Interviewer: The target is an ATPase from Bacteroidota, possibly just one domain of it: MIRSTPLALYNFLTTATGLSQWFAEDVDNEENTFYFTWGKQTDIAEMISTEDDDFIRYRWDYQDEDEYFEFRIEKGDITDDTVLFITDIVDEGDVESQKQLWDAQIKSLSKRIGAA

The starting nanobody, numbered sequentially along its chain, is: QVQLVESGGGSVQAGGSLRLSCAASGSVSSITWMGWYRQAPGKQRELVAAIHSDGSIKYADFVKGRFTISRDNAKNTVYLQMNSLKPEDTAVYYCKAFALLLGEVIFLVPYWGQGTQVTVSS

Predicted starting complex, target first:
């Protein structure tokens, strides 16, 4: 549960400036191609979104065309709070480590949004 | 853990038909999407068709109505009916499935079959 407007959350998920505040140490983009940097490593993902969808997908450059990580934004019925759903594709052996990484990133996002 | 076994590949003349099958075993109750990829020598692996346990279907553009995907949920088996086969369809066909792991983050875990050869002669 994230306390923010959908537009504010959307900007944190779709812009290099927004993503650099919680997801990666540095972020750059050229159109839909995003460059995420942690330490000395840069990973490349393509943003895949449609005008009609309530979700934003990114695909790492090594993933198959049916793989991605996804953010879905919905409004809570009772509280009018914004709800963020995250879906990720990960090999079975990496699930626990990936869960720990998302836990840390989600906490960082919540702090950043809560400060605003 | 999910295991996928393909069958039904082989050689056929152009214009012919083949039916591929992929049977899933193991922890099959969590499987959502099942489908087919193919890879020709020297080319990237590409999606052919996929079907969700809820019946939703996706086809690659090159299929153009020539292939039909179907699924028997009771047998945890997906089928690919391939009609009007062309030499360009020659490839190894791989079954793929995603297993769902629910949690605070939703994980999808991919599993692959060993592949089955399809050869279309001109």
């Amino acid at each position: 549960m994230i306390r923010s407007t959908p537009l504010a959350l959307y900007n944190f998920l779709t812009t290099a400036t927004g993503l650099s505040q919680w997801f990666a140490e540095d972020v750059d983009n050229e159109e839909n191609t995003f460059y995420f940097t942690w330490g000395k490593q840069t990973d490349i993902a393509e943003m895949i979104s449609t005008e009609d969808d309530d979700f934003i997908r990114y695909r790492w450059d090594y993933q198959d065309e049916d793989e991605y990580f996804e953010f879905r934004i919905e409004k809570g019925d009772i509280t009018d709070d914004t709800v963020l759903f995250i879906t990720d594709i990960v090999d079975e052996g990496d699930v626990e480590s990936q869960k720990q990484l998302w836990d840390a990133q989600i906490k960082s996002l919540s702090k950043r949004i809560g400060a605003a | 853990q999910v295991q996928l076994v393909e069958s039904g590949g082989g050689s056929v003349q152009a214009g012919g038909s083949l039916r591929l099958s992929c049977a899933a075993s193991g922890s099959v109750s969590s499987i959502t999407w099942m489908g087919w990829y193919r890879q020709a020598p020297g080319k990237q692996r590409e999606l052919v068709a996929a079907i969700h346990s809820d019946g939703s279907i996706k086809y690659a553009d090159f299929v153009k109505g020539r292939f039909t995907i179907s699924r028997d949920n009771a047998k945890n088996t997906v089928y690919l009916q391939m009609n009007s086969l062309k030499p360009e369809d020659t490839a190894v066909y791989y079954c793929k499935a995603f297993a769902l792991l629910l949690g605070e983050v939703i994980f999808l875990v991919p599993y692959w079959g060993q592949g089955t050869q399809v050869t279309v002669s001109s």

Designer: All structures and binding effects here are computed predictions, not laboratory measurements.

Interviewer: The first trial is F98L+F107R+L108M, all in CDR3. What happens?

Designer: The calculation strongly disfavors it and finds no reliable binding pose. In the template, our running best, Phe107 lies against the target's Val90, Val95, Lys99 and Trp102, among others. Arginine may suit that partly hydrophobic pocket poorly, but Phe98 and Leu108 also touch the target, so the blame cannot be assigned.

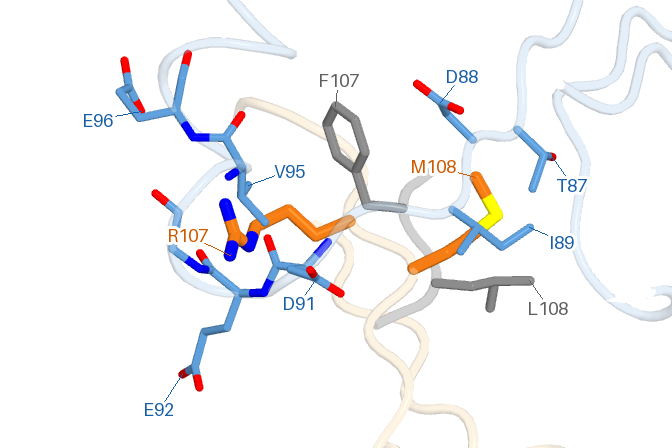
F107R and L108M laid onto the template's pose near target Thr87, Ile89 and Val95, with old side chains gray, new ones orange and target residues blue. Each close-up shows one of several predicted models, with close polar atoms joined by dashes; the text follows the consensus of the predictions, so the two can differ.

Interviewer: What about F98V+L101F+L108I?

Designer: It is predicted to bind far more weakly, with no dependable pose. Originally, Phe98 and Leu108 both rest against the target's Ile89, and Leu101 touches its Val95. The replacements are all hydrophobic, so shape may be the problem.

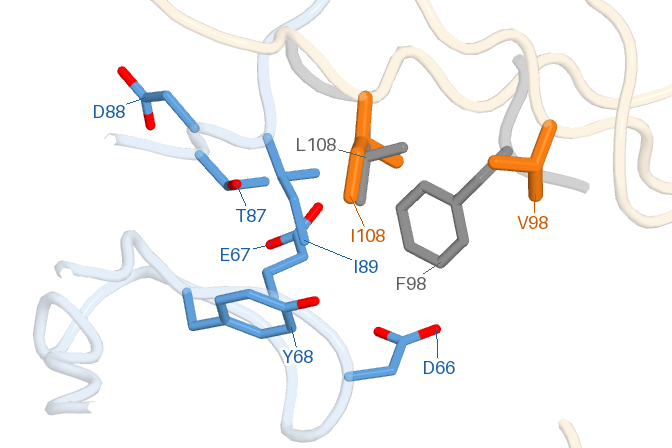
L108I and F98V beside target Asp66, Glu67, Thr87 and Ile89.

Interviewer: And F98M+Y111F?

Designer: The modelled interface deteriorates badly, leaving the pose uncertain. Methionine replaces the ring covering the target's Asp66, Glu67 and Ile89, while phenylalanine lacks the hydroxyl that Tyr111 can offer target Glu92. Either could matter.

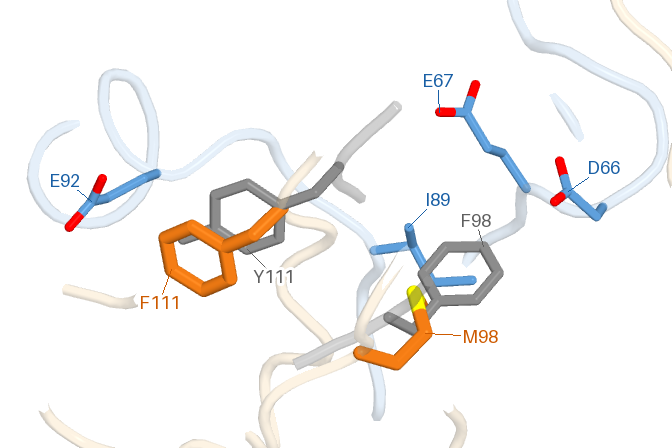
F98M and Y111F with target Asp66, Glu67, Ile89 and Glu92.

Interviewer: How does V109F do alone?

Designer: It is predicted to impair binding severely, and no trustworthy pose emerges. Val109 sits against the target's Asp91 and Glu92, where a strand gives way to a helix. I infer that a bulky ring fits poorly there.

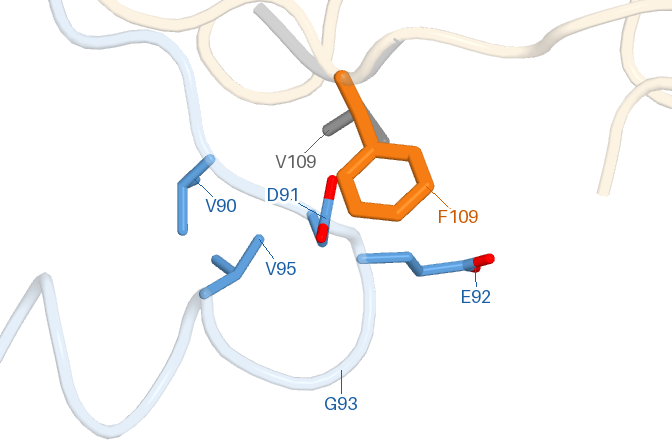
V109F laid onto the template's pose near target Asp91, Glu92 and Val95.

Interviewer: Next is K96R+V105L+Y111A.

Designer: This is heavily disfavored by the calculation, again without a credible pose. The binder's Lys96 forms salt bridges with target Asp64, Asp66 and Glu67, and Val105 nestles against target Ile86 and Trp102. Arginine keeps the charge and leucine the hydrophobicity, but both alter shape, while alanine removes Tyr111's hydrogen bond. The template is still the starting design.

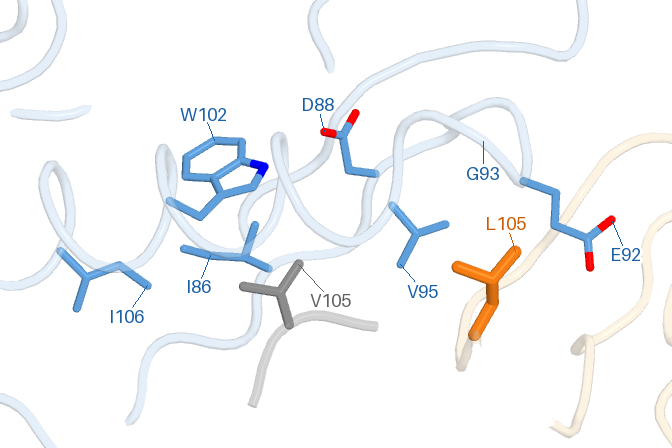
V105L laid onto the template's pose near target Ile86, Trp102 and Ile106.

Interviewer: What does V105Y do?

Designer: It is predicted to bind more tightly and becomes the template. Tyrosine keeps valine's contacts with target Ile86 and Trp102, reaches along the helix to Lys99, and hydrogen-bonds to Asp103's side chain and backbone. A ring with a polar tip seems to suit this mixed surface. The binder's Glu104 also gains a salt bridge to Lys99, although Tyr111 loses its hydrogen bond to Glu92.

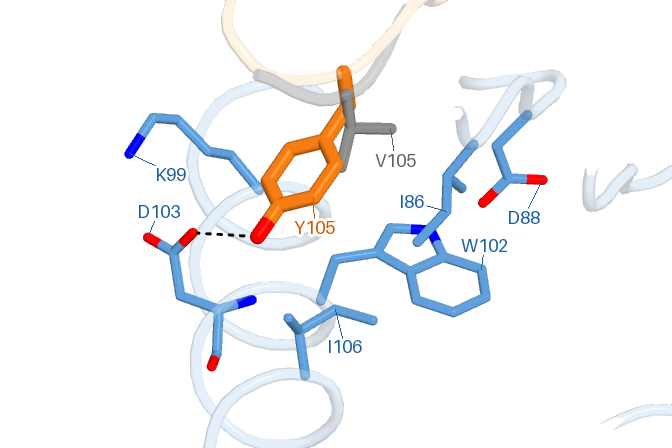
V105Y with target Ile86, Lys99, Trp102 and Asp103.

Interviewer: Then W33Y+V109I+P110I?

Designer: The modelled interface improves, and these changes carry forward. In CDR1, Trp33 has no stable contact, whereas Tyr33 hydrogen-bonds to target Asp66. Ile109 adds target Val95 to its contact with Glu92. Pro110 touches only Ile89, but Ile110 also reaches Glu67 and Val90 and forms a backbone hydrogen bond with Val90, plausibly using the amide hydrogen that proline lacks. Elsewhere, the binder's Lys58 gains a salt bridge to Glu65, and Leu101 leaves Val95. No single change can claim the credit.

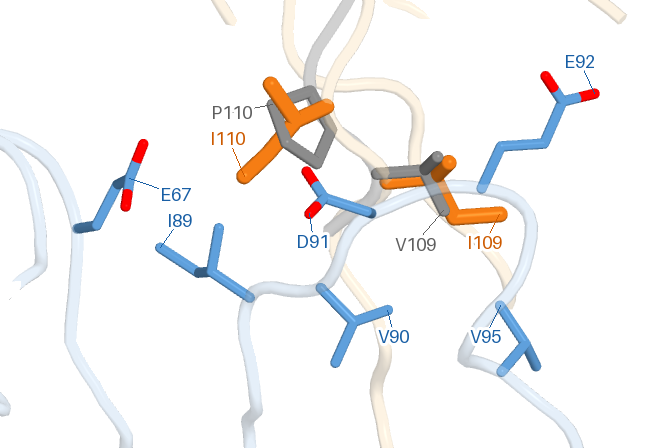
P110I and V109I with target Glu67, Ile89, Val90, Glu92 and Val95.

Interviewer: How does I110F+Y111H fare?

Designer: It is predicted to bind more weakly. Phe110 keeps the backbone bond but trades the target's Glu67 and Ile89 for Asp91, and His111 only grazes Glu92, where tyrosine rests against it. Either loss of packing could be responsible.

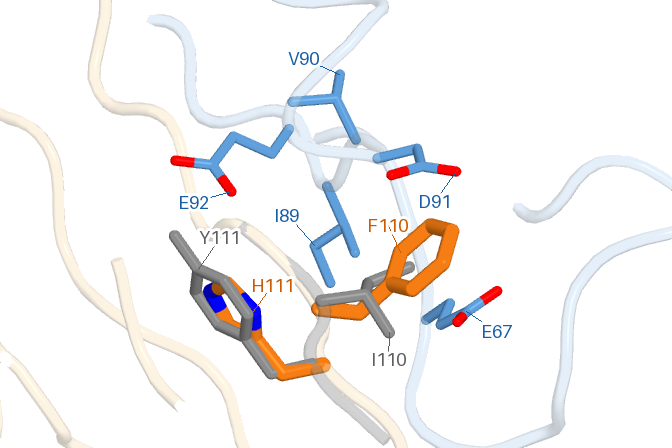
I110F and Y111H with target Glu67, Ile89, Asp91 and Glu92.

Interviewer: And F98L+Y105V?

Designer: Predicted binding is essentially unchanged, so the template stays. Leu98 holds target Ile89 but lets go of Asp66 and Glu67. Val105 gives up Lys99 and Asp103, and the binder's Phe107 loses Val95. The contacts don't explain why these losses cost so little.

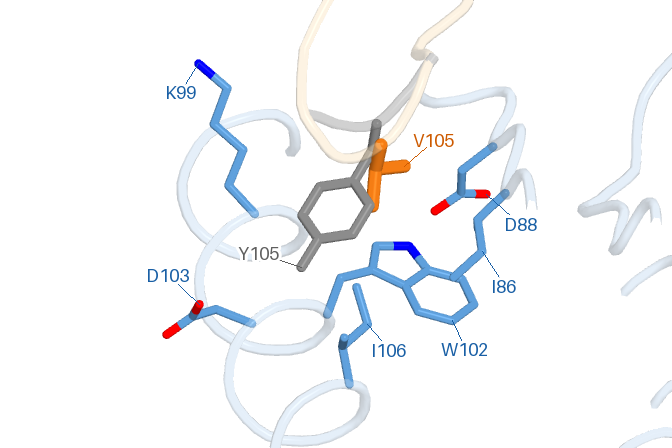
Y105V near target Ile86, Lys99, Trp102 and Asp103.

Interviewer: What about F98K+I106F?

Designer: The calculation disfavors it. Lys98 makes salt bridges with target Asp66 and Glu67 but abandons Ile89. The binder's Tyr33 loses Asp66, and Tyr37 shifts its hydrogen bond from Asp66 to Asp64. Phe106 keeps the backbone bonds to target Ile86 and Asp88 and adds contact with Phe85. The new charge may displace existing partners of the acidic loop, though its effect is not isolated.

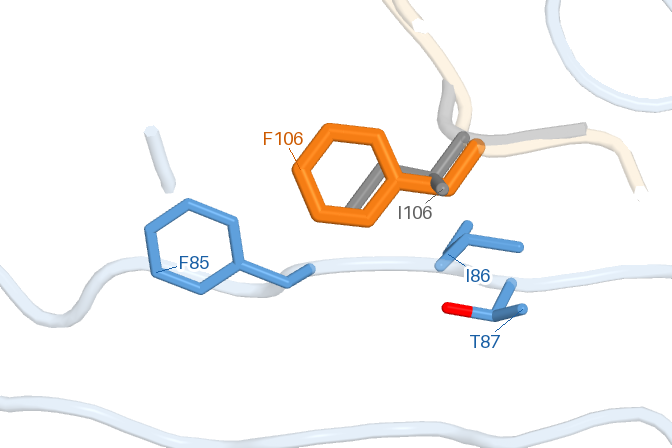
I106F beside target Phe85, Ile86 and Thr87.

Interviewer: Now Y105T+L108V+I110V.

Designer: The modelled interface deteriorates sharply. Thr105 loses the target's Lys99 and Asp103, Val108 loses Thr87, and Val110 loses Glu67 and Ile89. The backbone bonds survive, which suggests that strand pairing needs side chains long enough to cover the target too.

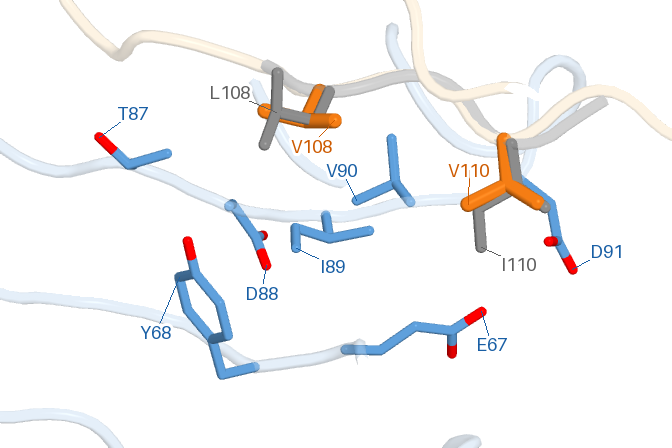
I110V and L108V with target Glu67, Thr87, Ile89 and Val90.

Interviewer: What does V28T do?

Designer: It makes no appreciable difference to predicted binding and is not kept. Neither residue at this CDR1 position has a lasting contact with the target.

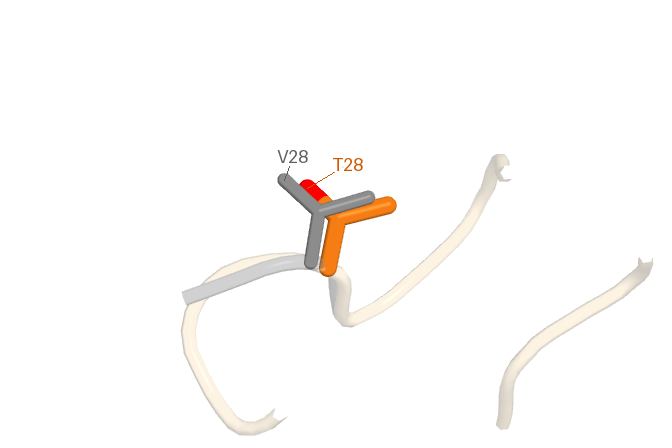
V28T, with no target residue close enough to draw.

Interviewer: And T32V+Y105V?

Designer: The pair is predicted to improve binding and becomes the template. The contacts don't say why: CDR1 position 32 makes no stable target contact either way, and Val105 retains only target Ile86 and Trp102. Val32 might influence its loop's shape, but it is never tested alone. Tyr105's hydrogen bonds appear dispensable in this background.

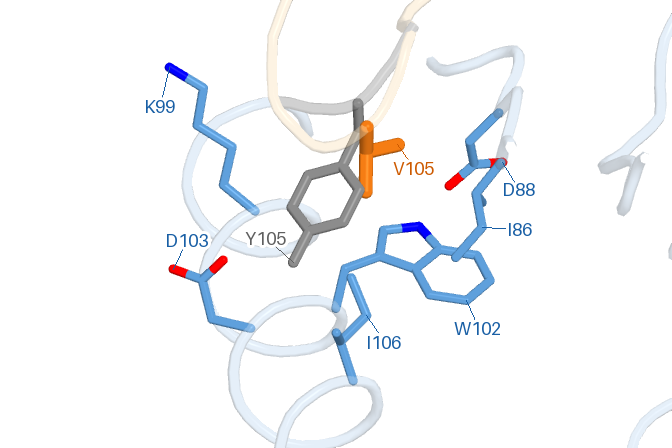
Y105V with target Ile86, Trp102, Asp103 and Ile106.

Interviewer: How about L108I by itself?

Designer: It is predicted to bind more weakly. Both residues touch target Thr87 and Ile89 and make backbone bonds to Asp88 and Val90, so the contacts offer no explanation. Leucine's shape may simply fit better.

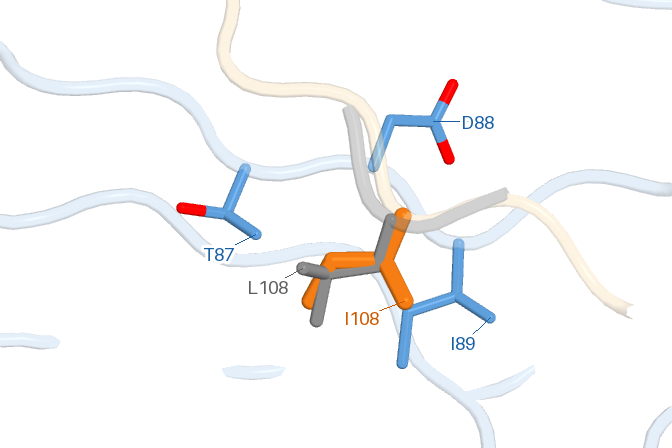
L108I beside target Thr87, Asp88 and Ile89.

Interviewer: Then I106Y+I110M?

Designer: That is disfavored by the calculation. Tyr106 adds nothing to isoleucine's contacts along the target's strand. Met110 keeps its backbone bond but loses side-chain contact with target Val90 and Asp91, a possible cause.

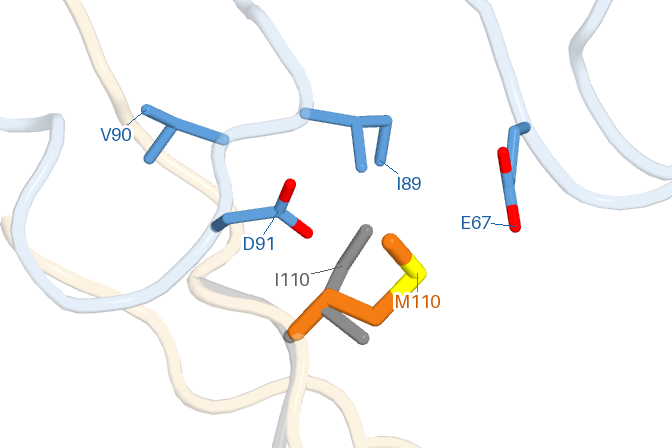
I110M with target Glu67, Ile89, Val90 and Asp91.

Interviewer: And Y33R+F98Y+L108M?

Designer: These changes are predicted to impair binding. Arg33 forms a salt bridge with target Asp66, Tyr98 hydrogen-bonds to Glu67, and Ile110 gains a backbone bond to Glu92. However, Tyr98 and the framework's Tyr37 lose Asp66, framework Arg45 loses its salt bridge to Asp64, and Met108 loses Thr87. The new polar contacts apparently fail to make up for the old ones.

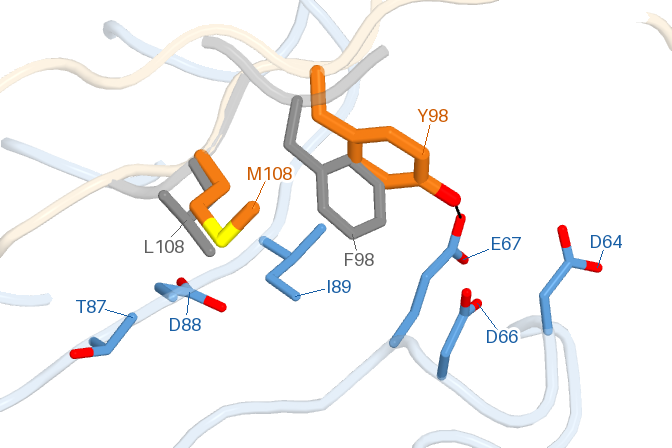
L108M and F98Y with target Asp64, Asp66, Glu67, Thr87 and Ile89.

Interviewer: Which design comes out best overall?

Designer: The one carrying T32V+W33Y+V109I+P110I, with position 105 back at valine. It is predicted to bind far more tightly than the start, with a confidently modelled interface.

Its sequence is: QVQLVESGGGSVQAGGSLRLSCAASGSVSSIVYMGWYRQAPGKQRELVAAIHSDGSIKYADFVKGRFTISRDNAKNTVYLQMNSLKPEDTAVYYCKAFALLLGEVIFLIIYWGQGTQVTVSS

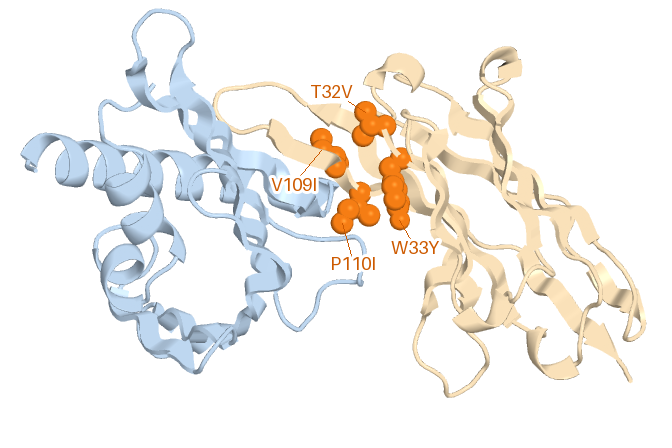
The whole final complex, target pale blue and binder pale orange, with side chains that differ from the start as orange spheres.

Interviewer: What does this target want from a binder?

Designer: The predictions favor a CDR3 that pairs with the target's strand from Ile86 to Val90, through backbone bonds at binder positions 106, 108 and 110. The preferred side chains are hydrophobic and closely fitted: isoleucine at 106, 109 and 110, and leucine at 108. Toward the target's helix, they favor keeping Phe107 against Lys99 and Trp102, valine or tyrosine at 105, and Tyr111 against Glu92.

The target's acidic loop, Asp64 to Glu67, is best met by the binder's positive Arg45, Lys58 and Lys96, with Tyr33 and Tyr37 as hydrogen-bond donors. Phe98 spans that loop and Ile89, though leucine appears tolerated in one combination.

The clearest things to avoid are phenylalanine at 109 and isoleucine at 108. On evidence from combined changes only, the predictions also discourage shortening 108 and 110, putting arginine at 107, and adding positive charge at 33 or 98, where new salt bridges come with the loss of established contacts.